User: The target is the excreted virulence factor EspC (type VII ESX diderm) from Saccharopolyspora.

Target sequence: MAWQVGEAAAALGDRLRDPAVPHSVEEIEQVMRGFSLTVEGMAVGCGGVTEWLRAAGHVGPLSGHASVMSERLSHIGKELTRLADAIEKAQKRAS

Starting minibinder sequence: SLTVEMLLGMPEETLKRMAIEVKEEFESDHPASLGELALKIGLLAQAAGKKSVQERREGKASPNN

Modelled complex:
């Protein structure tokens, strides 16, 4: 499943990179919220890897690195939500 | 509306097909709302993460998926 989700996200990125296709501000806001959800899902997956490593006896650097990646992904998800909120506010101010 | 809880109740093959259909929609000439499709990707990614954790907790000792 993670593979197919990754391929769908890549196709979206290809669509967004096309300069000949215009996008509304509302559409870009919604895409950023979708990216936030995606990144938060990855953070959950990395948290699961951390738990698995600790259960297998790898409580040192490997589990620590996986935990840090999970935390970084969660932080990026929040940054993406803040970006979506900022885009929404900018649209309301311009109208 | 679609939720992570609903997705967790679906077979993995169904979730894979949903992700493939989203990819195919982005590749079409007239995709539906990119925002709605992006949110659907997010929900599927959340379900993938949670199913992976559930499989490990159910006593699967192998690092398989």
């Amino acid at each position: 499943m993670a593979w197919q989700v990754g391929e769908a996200a890549a196709a979206l990125g290809d669509r967004l990179r096309d300069p000949a296709v215009p996008h509304s501000v509302e559409e870009i806001e919604q895409v950023m919220r979708g990216f936030s959800l995606t990144v938060e899902g990855m953070a959950v997956g990395c948290g699961g890897v951390t738990e698995w490593l600790r259960a297998a006896g790898h409580v040192g650097p490997l589990s620590g690195h996986a935990s840090v990646m999970s935390e970084r992904l969660s932080h990026i998800g929040k940054e993406l939500t803040r970006l979506a909120d900022a885009i929404e506010k900018a649209q309301k101010r311009a109208s | 509306s679609l939720t992570v809880e609903m997705l967790l109740g679906m077979p993995e093959e169904t979730l894979k097909r949903m992700a493939i259909e989203v990819k195919e929609e982005f590749e079409s000439d007239h995709p539906a709302s990119l925002g709605e499709l992006a949110l659907k990707i997010g929900l599927l990614a959340q379900a993938a993460g949670k199913k992976s954790v559930q499989e490990r907790r159910e006593g699967k000792a192998s690092p398989n998926n």

All structures and effects on binding here are a prediction model's presumably reasonable guesses, not measurements.

What does R56->V, in the binder's third helix, do?

Expert: This swap is computed to be favorable. R56 rests against the target's W52, while valine lies against both W52 and E51. The binder's V53 also gains contact with target V44, and its A61 forms a backbone hydrogen bond with W52. A compact nonpolar side chain probably suits the surface beside the tryptophan better than a long, charged one. This design becomes the template, the best so far, on which further swaps are made.

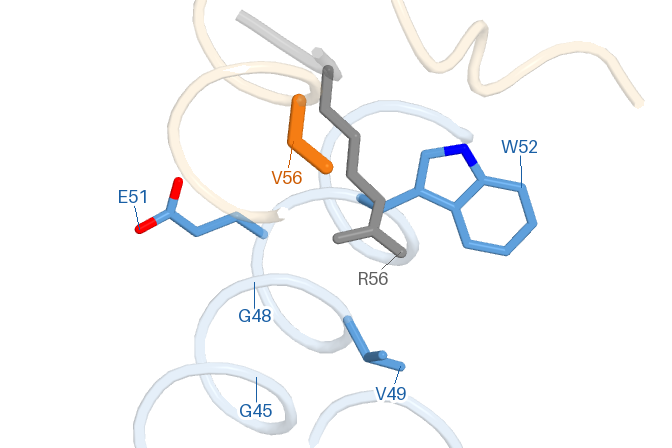
R56->V, with the old side chain in gray, the new one in orange, and target G48, V49, E51 and W52 in blue. These views use one predicted model apiece and draw its polar contacts as dashes; a bond that most other predictions lack is treated as absent in the text.

User: What about K50->V, in the same helix?

Expert: Predicted binding is about the same. Lysine and valine both only graze the target's V44, so the added nonpolar character seems to have little to work with. The template keeps K50.

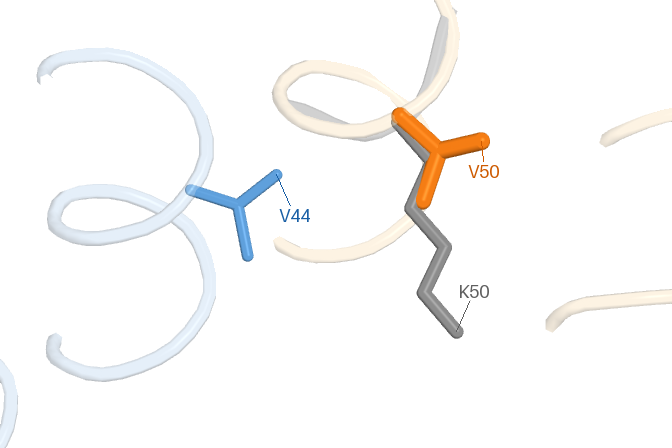
K50->V beside the target's V44.

User: And S52->F, also in the third helix?

Expert: That design is a far better predicted binder. The serine hardly reaches the target's G45, whereas phenylalanine settles against target G48, V49 and W52. Glycine has no side chain and can leave a hollow on a helix surface, so the ring likely fills that space while burying itself against the nonpolar neighbors. F52 joins V56 in the template.

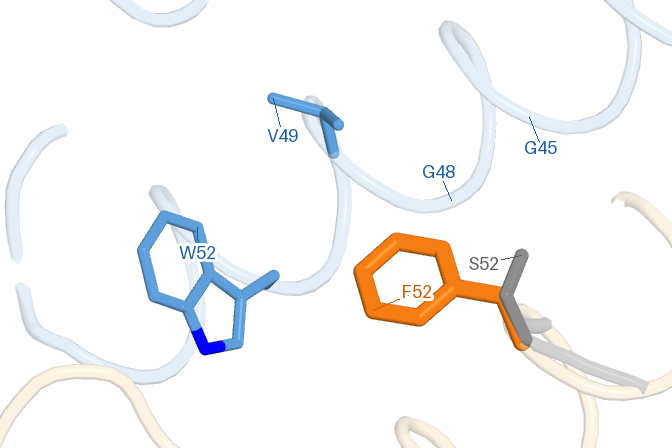
S52->F with target G45, G48, V49 and W52.

User: How does P63->W, in the binder's tail, fare?

Expert: It is level with the template by the score. Proline already contacts the target's W52 and A56, and tryptophan extends that patch to L53 and H58. The wider contact brings no clear benefit, perhaps because holding a bulky group on a flexible tail has its own cost. P63 stays.

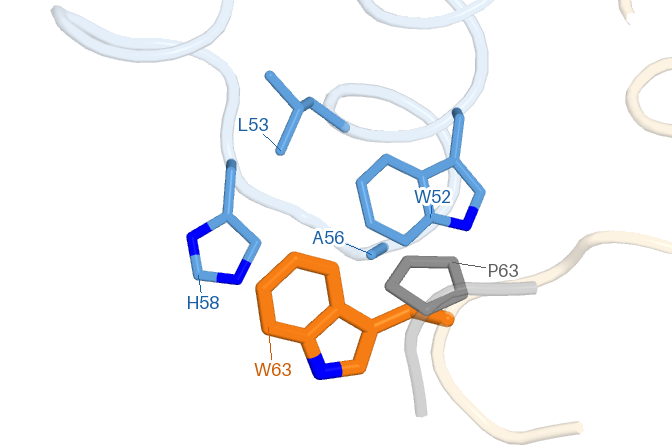
P63->W near target W52, L53, A56 and H58.

User: What happens next door with S62->N?

Expert: Affinity is expected to hold steady. Serine skims the target's W52, and asparagine skims W52 and A55. Neither polar side chain makes a substantial contact, so there seems little to gain or lose, and the swap is not kept.

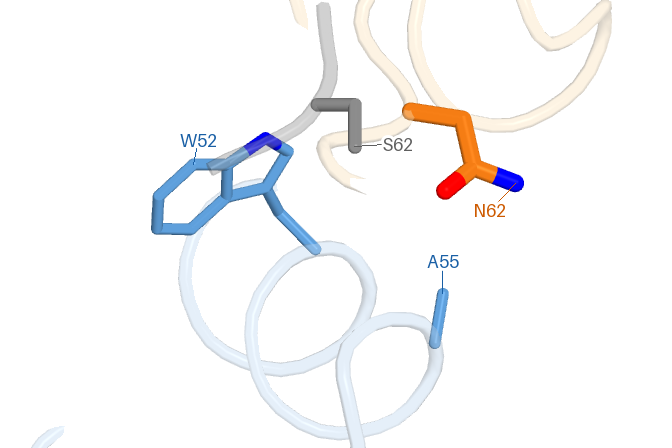
S62->N alongside the target's W52 and A55.

User: What does F26->V do in the binder's second helix?

Expert: It is expected to enhance affinity. Phenylalanine lies against target A11, L12 and R15. Valine gives up the packing with R15 but keeps A11, L12 and the backbone hydrogen bond to R15. Nearby, binder E27 now meets target A11 and binder L34 meets target L12, although binder V22 leaves target A8. The smaller side chain may let its neighbors sit closer to the target helix. V26 is carried into the template.

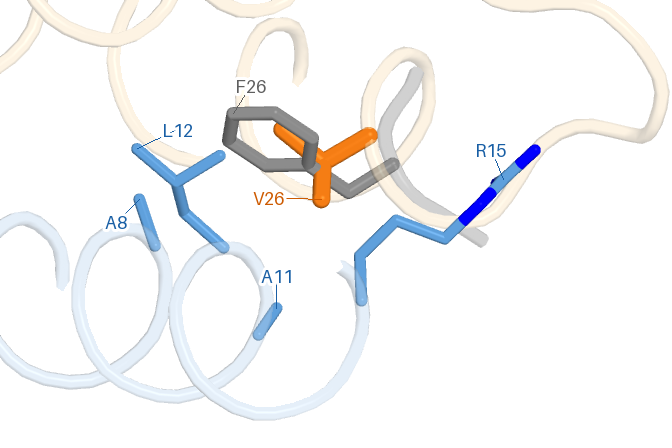
F26->V with target A8, A11, L12 and R15.

User: How about G35->L, early in the third helix?

Expert: This is computed to be strongly unfavorable. The glycine sits just within reach of target E27, Q30 and V31. Leucine presses against Q30, and the binder's neighboring L34 loses its backbone hydrogen bond to target E27. The helices probably approach too closely here to admit a large side chain without shifting. The template retains G35.

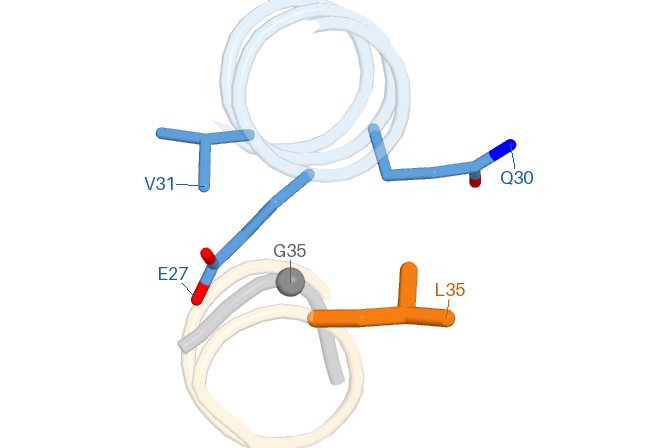
G35->L facing the target's E27, Q30 and V31.

User: And P31->D, in the loop before that helix?

Expert: The score puts it on a par with the template. Proline leans on the target's R15, while aspartate only brushes it and forms no salt bridge, despite the opposite charges. A backbone hydrogen bond to R15 passes from binder S28 to H30, binder V26 gains packing with R15, and binder L34 loses target L12. These shifts may cancel out, and P31 remains.

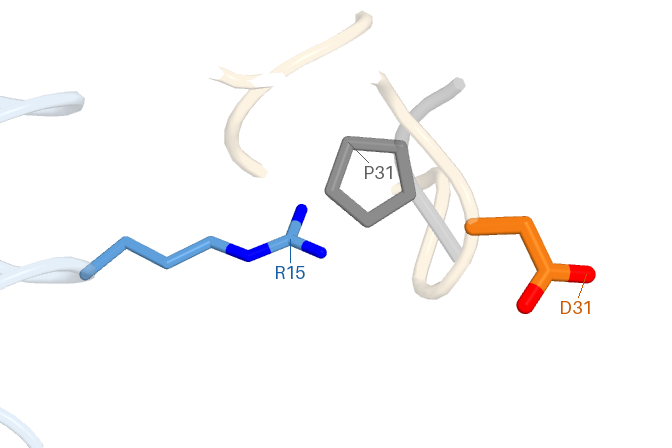
P31->D next to target R15.

User: What comes of I41->Q, in the third helix?

Expert: The design is a poorer predicted binder. Isoleucine nestles among target A8, A9 and L12. Glutamine keeps those contacts, reaches target T38, and hydrogen bonds to both T38 and the backbone of target V5. Binder V22, A38 and L43 gain contacts too, but binder G42 loses its backbone hydrogen bond to T38, and binder L34 parts from L12. Burying a polar amide in this nonpolar patch plausibly costs more than the new bonds repay, so I41 stays.

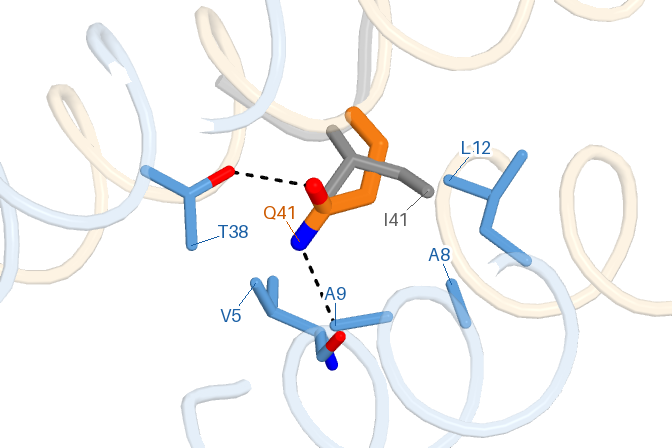
I41->Q among target V5, A8, A9, L12 and T38.

User: What about R57->H, farther along that helix?

Expert: The swap is computed to be neutral. Arginine forms a salt bridge with the target's E51, and histidine instead rests against E51 and hydrogen bonds to it. One polar interaction apparently stands in for the other. The template keeps R57.

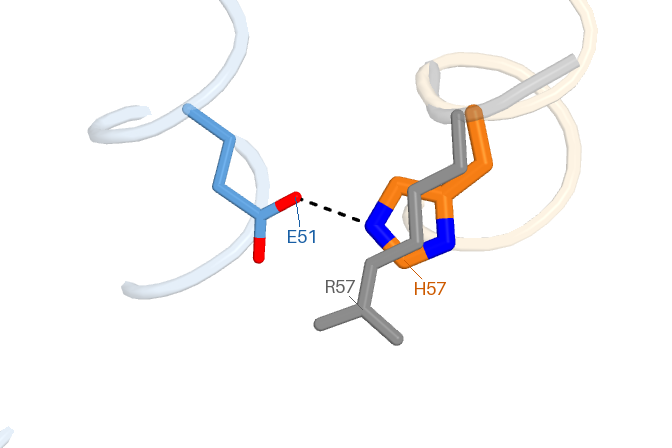
R57->H with the target's E51.

User: How does L39->I, also in the third helix, compare?

Expert: It makes an equally good predicted binder, more or less. Leucine has only glancing contact with target G34 and L37. Isoleucine fits more closely against target R33 and L37, and binder Q46 also gains packing with L37. The contacts do not explain why this brings no benefit. L39 is retained.

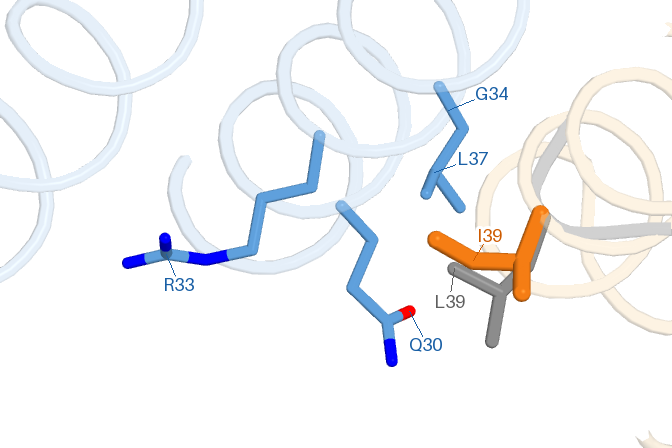
L39->I near target Q30, R33, G34 and L37.

User: Back in the tail, what does S62->V do?

Expert: No real change in affinity is expected. Valine, like serine, stays at the fringe of the target's W52. Together with the asparagine result, this suggests that the position is too peripheral for polarity to matter much. The template is unchanged.

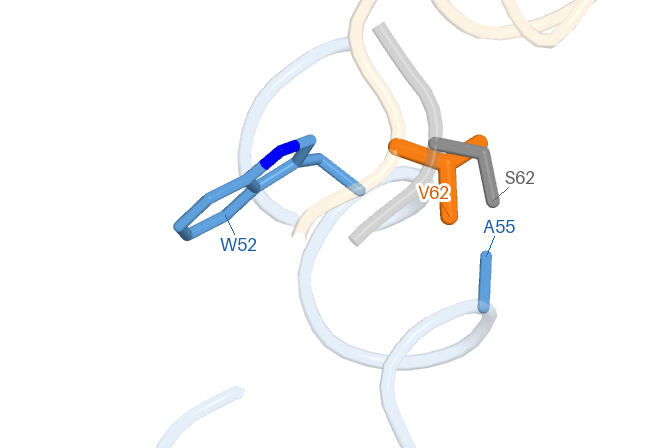
S62->V beside target W52 and A55.

User: And V56->E, in the third helix?

Expert: That design is inferior by the score. Valine contacts target E51 and W52, while glutamate keeps only W52, and the binder's P63 loses its hold on W52. Repulsion from E51 may contribute, but positively charged arginine also trails valine here. The likelier common thread is a preference for a compact, uncharged side chain, and V56 stays.

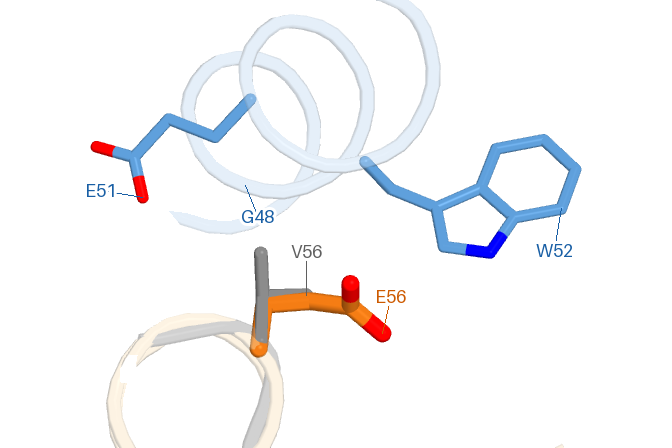
V56->E with the target's G48, E51 and W52.

User: What is the effect of A19->L, in the second helix?

Expert: Computed binding hardly moves. Both side chains sit against target Q4 and V5. With leucine, binder A45 gains target V5 and binder A48 gains target M1, but binder I20 loses Q4 and binder I41 loses target A9 and L12. The extra bulk seems to redistribute contact without improving the fit, so A19 remains.

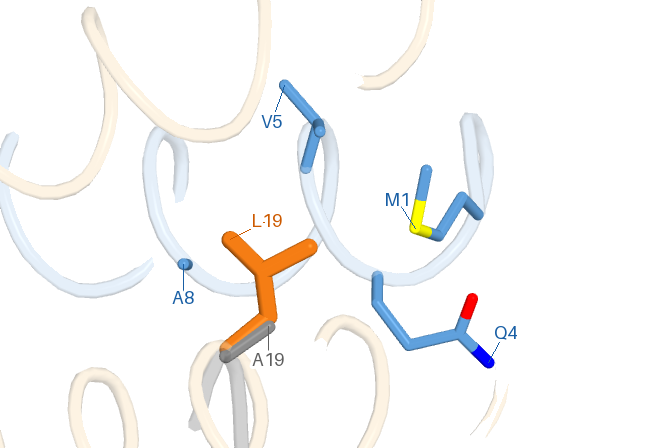
A19->L among target M1, Q4, V5 and A8.

User: What about its neighbor, with I20->N?

Expert: By the score, it roughly ties with the template. Isoleucine lies along the target's Q4, which asparagine scarcely reaches. That contact evidently contributes little, since loosening it carries no clear penalty. The swap is not adopted.

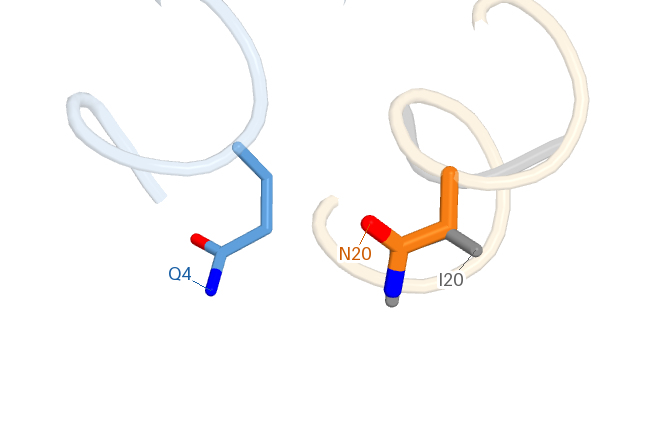
I20->N next to the target's Q4.

User: And L15->Y, earlier in the same helix?

Expert: It is expected to reduce affinity sharply. Leucine and tyrosine both contact the target's M1, and binder Q46 gains packing with target L37, so the contacts do not account for the drop. One possibility is that the larger, rigid ring with its polar hydroxyl fits poorly in the space leucine occupies. The template keeps L15.

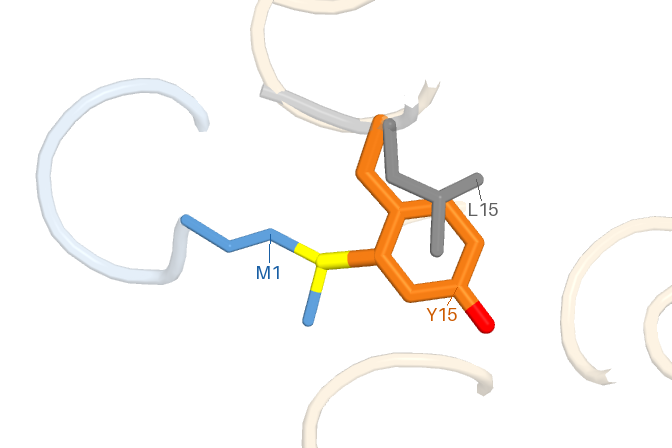
L15->Y beside target M1.

User: Which design is best overall?

Expert: The one combining R56->V, S52->F and F26->V. It is a far better predicted binder than the starting design, and its interface is modelled with confidence.

Its sequence is: SLTVEMLLGMPEETLKRMAIEVKEEVESDHPASLGELALKIGLLAQAAGKKFVQEVREGKASPNN

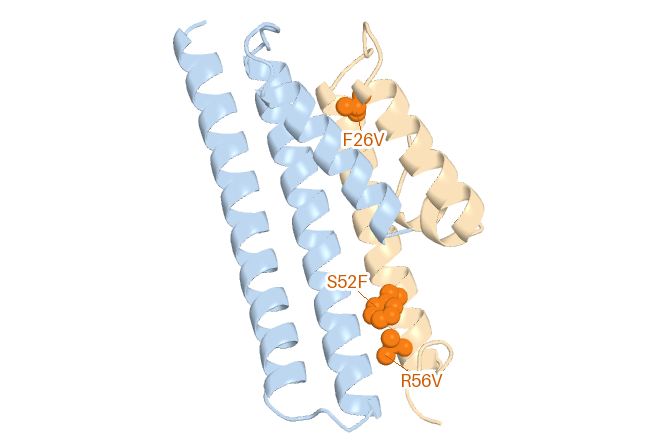
The whole final complex, with the target in pale blue, the binder in pale orange, and binder V26, F52 and V56 as orange spheres.

User: So what does this target want from a binder?

Expert: The predictions favor a largely nonpolar face on the binder's second and third helices, with each side chain sized to its site. Around the target's G48, V49 and W52, they favor an aromatic ring at binder position 52, the largest single gain, and a compact nonpolar residue at 56. Along the target's A8 to L12, they prefer valine to phenylalanine at binder position 26 and isoleucine to glutamine at 41. Leucine suits binder position 15, beside target M1, and glycine suits 35.

Polar contacts complete the modelled interface. These include backbone hydrogen bonds from binder V26, S28 and D29 to target R15, from binder L34 to target E27, and from binder G42 to target T38. At binder position 57, either arginine or histidine can partner target E51.

The predictions disfavor leucine's bulk at binder position 35 and tyrosine at 15 most strongly, followed by a polar amide at 41 and either charge at 56. The swaps tried at 19, 20, 31, 39, 50, 62 and 63 make little difference, even where they add contact, so a good fit at the sensitive positions appears to matter more than a larger footprint.